Client: The target is a transposase InsH N-terminal domain-containing protein from Sphingomonadaceae, and the site mixes helix, strand and loop. How does a nanobody cover greasy side chains there without leaving the polar groups among them short of hydrogen bonds?

The target sequence: MEPLYFVMAIMGCGDAGAVCEQARVEPIRYRTALECQAAMPEALARNSDLSFPEITGACQQQGMRMAKAKTRPRG

The starting nanobody: EVQLVESGGGLVQAGGSLRLFCAASGFTVSDSYMAWLRQAPGKRREWVATIAPSGSTYYADSVKDRFTISRDNAKNTVSLQMNSLKPEDTAIYFCARIFPPLGTGSLSWSIYWGQGTQVTVSS

Consultant: We can compare candidates, each against its parent, the best design up to that point. Every structure and effect here comes from a computer prediction of the interface, with nothing measured in a lab. Numbering runs sequentially along each chain and follows no antibody scheme.

Client: Take S110M, in the binder's CDR3. What does the serine touch, and how does the candidate fare?

Consultant: The start has no reliably modelled position on the target, so its contacts are unknown. The candidate ranks worse. It cannot be placed either, which leaves the loss unexplained, and the start remains the parent.

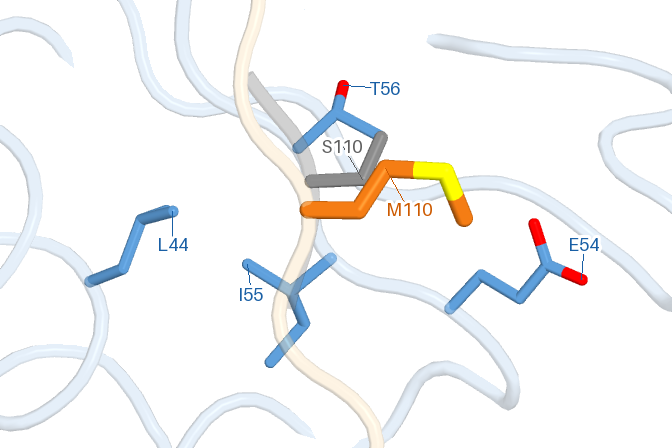
S110M near target L44, E54, I55 and T56, with the old side chain gray, the new one orange and target residues blue. Each close-up shows one of several predicted models, with close polar atoms joined by dashes; only those that persist from model to model count as bonds in the text.

Client: And next door, I111M, where the old contacts are equally unknown?

Consultant: Predicted binding is stronger, and this becomes the parent. The complex now has a defined arrangement, with binder M111 against target L44, A45, S48 and I55, and its backbone hydrogen-bonded to that of I55. Methionine is unbranched and flexible, so it may reach between helix and strand in a way isoleucine cannot.

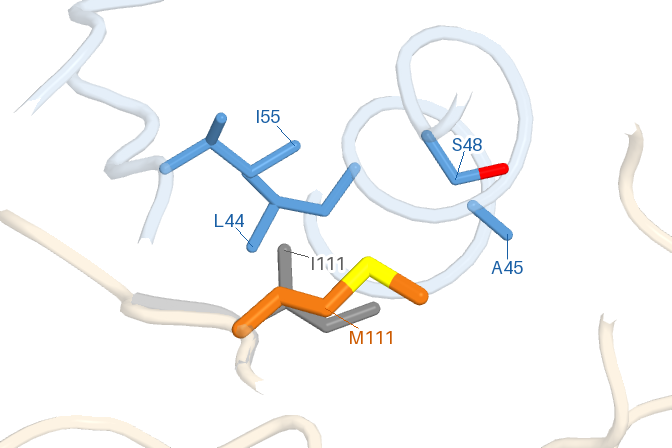
I111M with target L44, A45, S48 and I55.

Client: What about I98Y with M111K, both in CDR3?

Consultant: Binder I98 rests on target P41 and L44, while M111 occupies the patch just described. The pair brings a large predicted loss, with no dependable placement. Extra bulk or a charge in a greasy spot could be responsible, but this candidate cannot separate them.

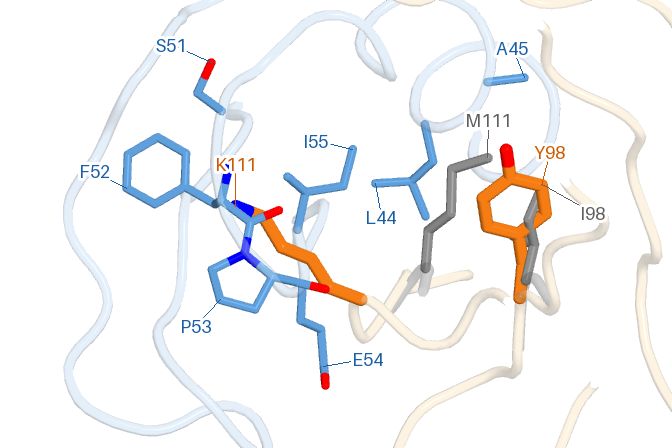
I98Y and M111K laid onto the parent's pose, with target L44, A45, F52, E54 and I55 among the residues drawn.

Client: Suppose I98, on target P41 and L44, takes the mutation I98L.

Consultant: It ranks far worse, and the binding arrangement becomes uncertain. Leucine matches isoleucine in size and is similarly greasy, which suggests that the position of the branch matters.

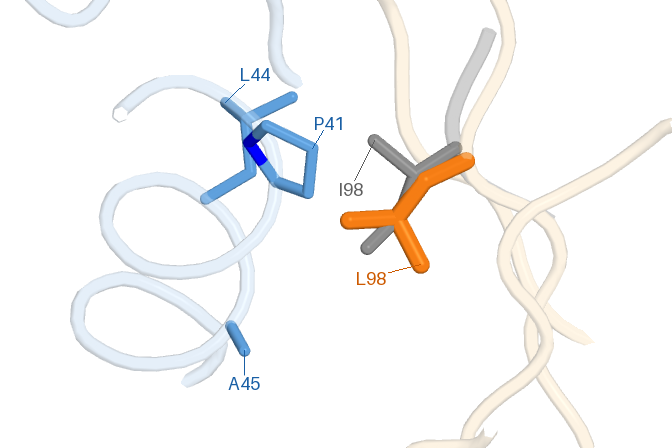
I98L beside target P41, L44 and A45.

Client: And I98V, at the same contact?

Consultant: Predicted binding is much weaker, with no trustworthy contacts to inspect. Valine keeps the branch near the backbone but is a carbon shorter, so it may fall short of the target helix.

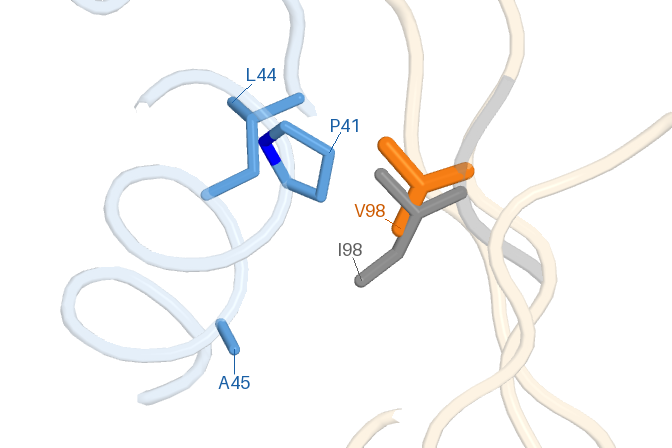
I98V with target P41, L44 and A45.

Client: How does I98Y do there alone?

Consultant: It is predicted to be very harmful, and the nanobody again has no clear placement. Tyrosine therefore does damage without M111K, perhaps because its ring is too big for the space beside target P41 and L44.

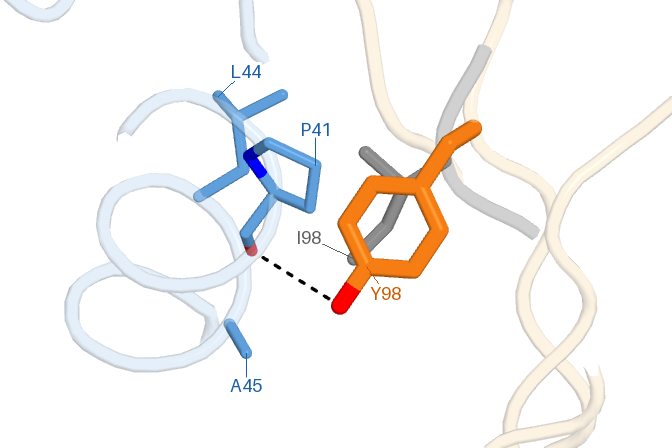
I98Y near target P41, L44 and A45.

Client: What if I98Y comes with S106T, also in CDR3?

Consultant: Binder S106 only grazes target Q37, further along the helix that I98 touches. This candidate ranks far worse and yields no settled complex. Threonine does not rescue the tyrosine, and its own effect is unknown.

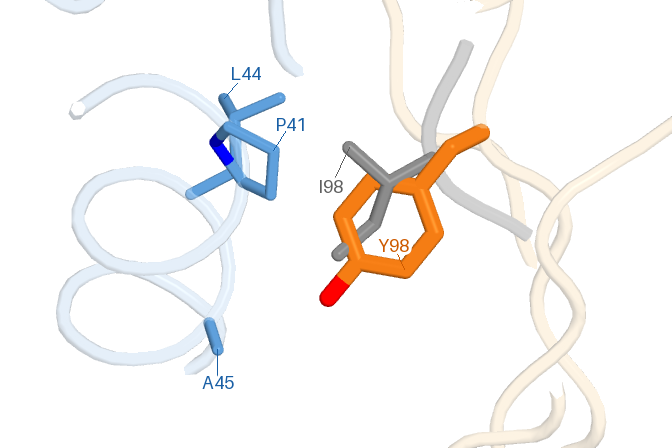
The I98Y mutation of this pair, with target P41, L44 and A45.

Client: Back at the methionine on target L44, A45, S48 and I55, what does M111L do?

Consultant: It gives a large predicted loss, and the new contacts cannot be assigned. Both leucine and isoleucine trail methionine here, so greasiness alone seems insufficient. The parent still carries only I111M.

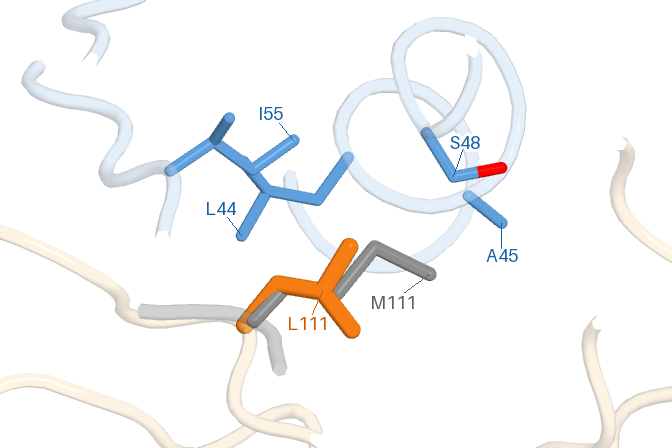
M111L among target L44, A45, S48 and I55.

Client: What happens with A52S, in CDR2?

Consultant: Binder A52 has no consistent contact with the target. The mutation is predicted to be helpful and is carried forward. Serine makes no regular contact either, so the interface does not explain the gain.

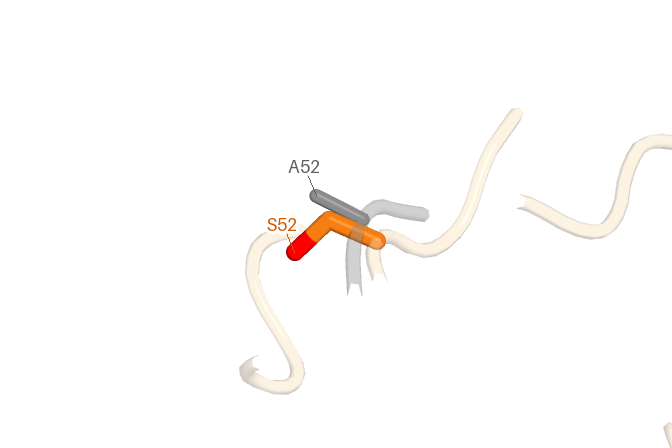
A52S, with no target residue near enough to draw.

Client: And S106G?

Consultant: In this parent, binder S106 sits against target Q37. The candidate ranks better and takes over as parent. Glycine only brushes Q37, so added packing at this position is an unlikely cause. Its wider range of backbone angles may let CDR3 settle more comfortably.

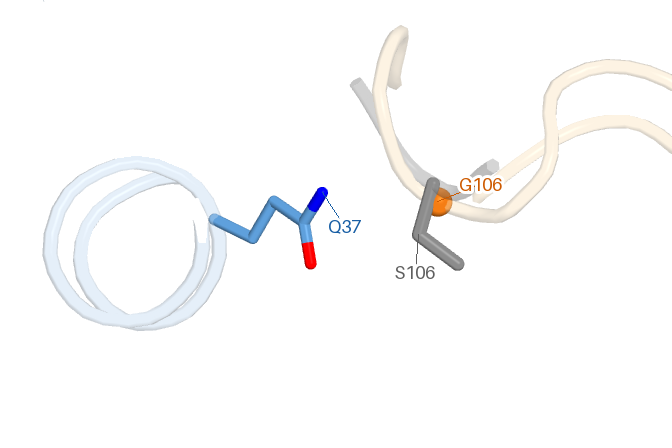
S106G beside target Q37.

Client: How about G105S with M111Y?

Consultant: Binder G105, in CDR3, lightly touches target Q37, and M111 holds its usual patch. Predicted binding is far weaker, with no reliable arrangement. Tyrosine may crowd the patch, or serine may restrict the loop, but neither mutation is tested alone.

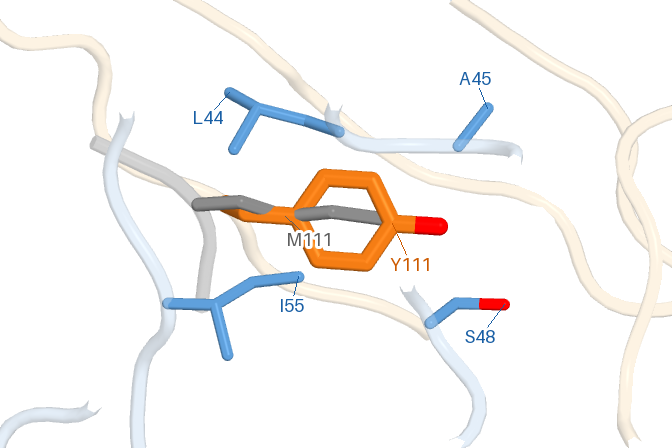
M111Y with target L44, A45, S48 and I55.

Client: What does M111L do now that the parent has A52S and S106G?

Consultant: Methionine still meets target L44, A45, S48 and I55, and replacing it again ranks far worse. This time the contacts can be read. Leucine keeps L44, S48 and I55, including the backbone hydrogen bond, but loses A45. The shorter, branched side chain probably fills the patch less completely.

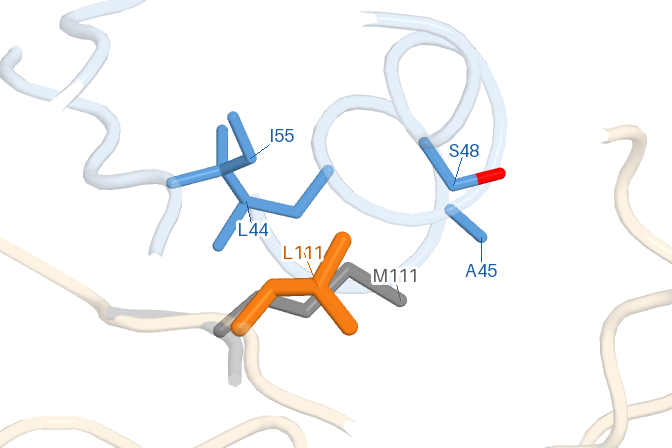
M111L in the newer parent, with target L44, A45, S48 and I55.

Client: And T104G, in CDR3?

Consultant: Binder T104 makes no lasting contact with the target. The result is a predicted loss, so threonine stays. Glycine makes none either, but binder S108 loses its hydrogen bond to the backbone of target G57. Threonine may help shape the loop, so that loosening it disturbs a contact several residues away.

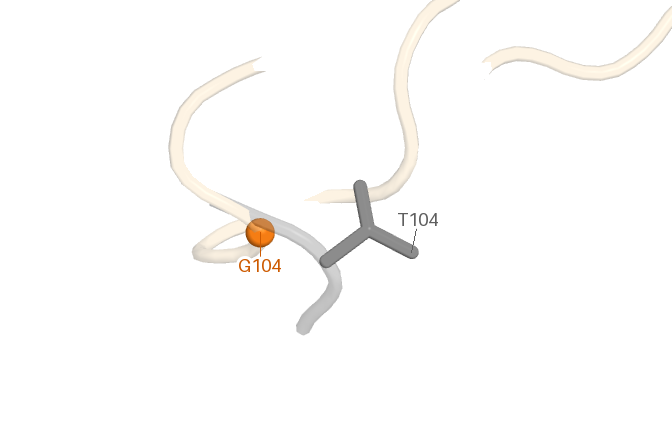
T104G, with no target residue within drawing distance.

Client: What about M111K alone, replacing the methionine between target L44 and I55?

Consultant: Predicted binding is much weaker, and the nanobody's position becomes unclear. Lysine is long and unbranched like methionine, but its charged tip is probably costly to bury in this largely nonpolar patch.

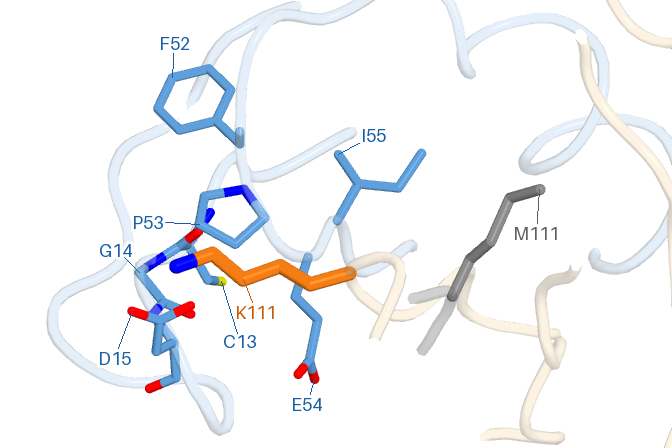
M111K laid onto the parent's pose, with target C13, G14, D15, F52, P53, E54 and I55.

Client: How do L107M and S108I fare together in CDR3?

Consultant: Binder L107 pairs backbone to backbone with target C59, and S108 hydrogen-bonds to the backbone of target G57. The pair brings a predicted gain, and both are kept. M107 retains the C59 bond and now lies against target F6, A33, Q37 and C59. I108 gives up the serine's bond and rests on target A58. The added nonpolar contact plausibly outweighs that lost bond, though neither mutation can take the credit alone.

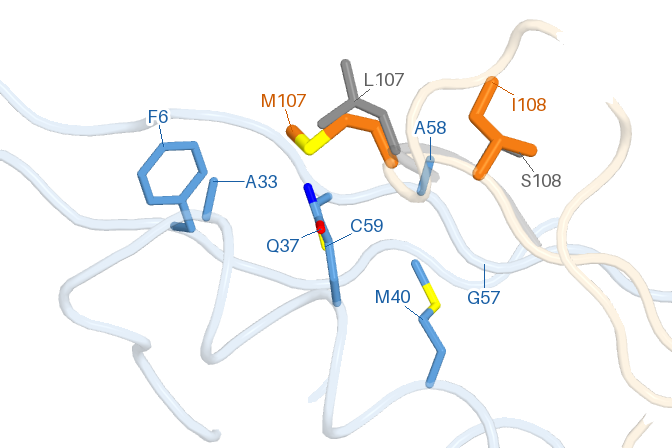
L107M and S108I with target F6, A33, Q37, M40, G57, A58 and C59.

Client: And I98W on that parent?

Consultant: Here binder I98 leans on target L44. Tryptophan is predicted to be very harmful, leaving no credible placement. Its double ring probably overfills a space that, judging by the leucine, valine and tyrosine candidates, closely suits isoleucine.

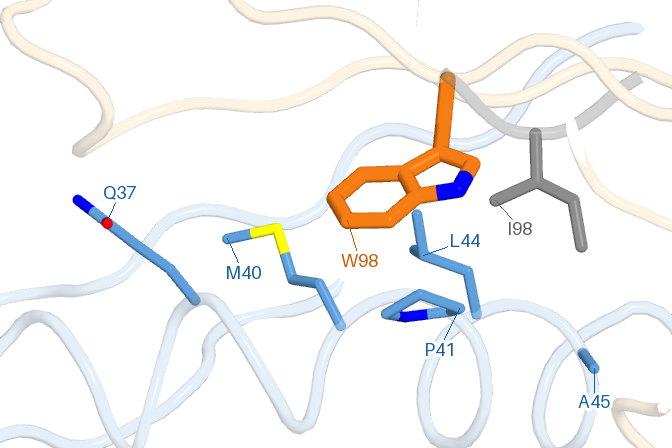
I98W with target Q37, M40, P41, L44 and A45.

Client: Which design ranks best overall?

Consultant: The one carrying A52S, S106G, L107M, S108I and I111M. It ranks far better than the start, and its interface is predicted with confidence.

Its sequence: EVQLVESGGGLVQAGGSLRLFCAASGFTVSDSYMAWLRQAPGKRREWVATISPSGSTYYADSVKDRFTISRDNAKNTVSLQMNSLKPEDTAIYFCARIFPPLGTGGMIWSMYWGQGTQVTVSS

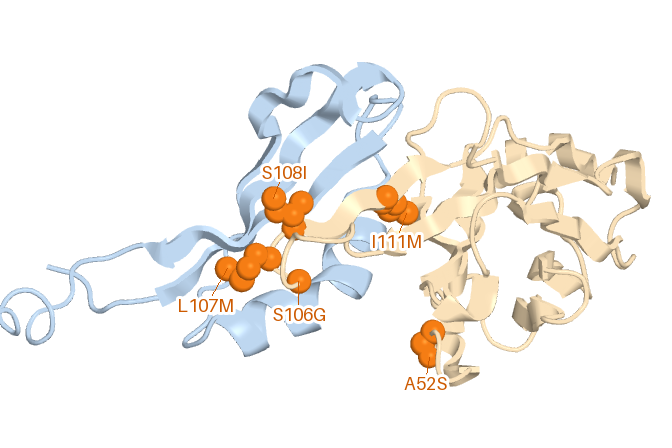
The whole final complex, with the target pale blue, the binder pale orange and side chains that differ from the start as orange spheres.

Client: So what does this target want from a binder?

Consultant: The predictions favor a CDR3 that satisfies the target strand with its backbone while covering nonpolar surface with its side chains. Binder M107, W109 and M111 form backbone hydrogen bonds with target C59, G57 and I55, respectively. Their side chains reach the helix, with W109 on target M40 and P41. Along the strand, binder I108, Y112 and W113 cover target A58, E54 and I55.

Elsewhere, binder Y33 in CDR1 meets target P41, and framework L37 and W47 meet target S48 and A45. Binder R45 hydrogen-bonds to the backbone of target S48 and L50, while binder R44 forms a salt bridge with target D49, despite lying near the like charge of target R24. No candidate varies these residues, so their importance is untested.

The clearest predicted preferences are isoleucine at binder position 98 and slender, uncharged methionine at 111. The predictions also favor methionine and isoleucine together at 107 and 108, glycine at 106, threonine at 104 and, for unclear reasons, serine at 52. They argue against a shorter, differently branched or aromatic side chain at 98, branching or a positive charge at 111, and glycine at 104. Methionine at 110 is disfavored too, at least in the starting design.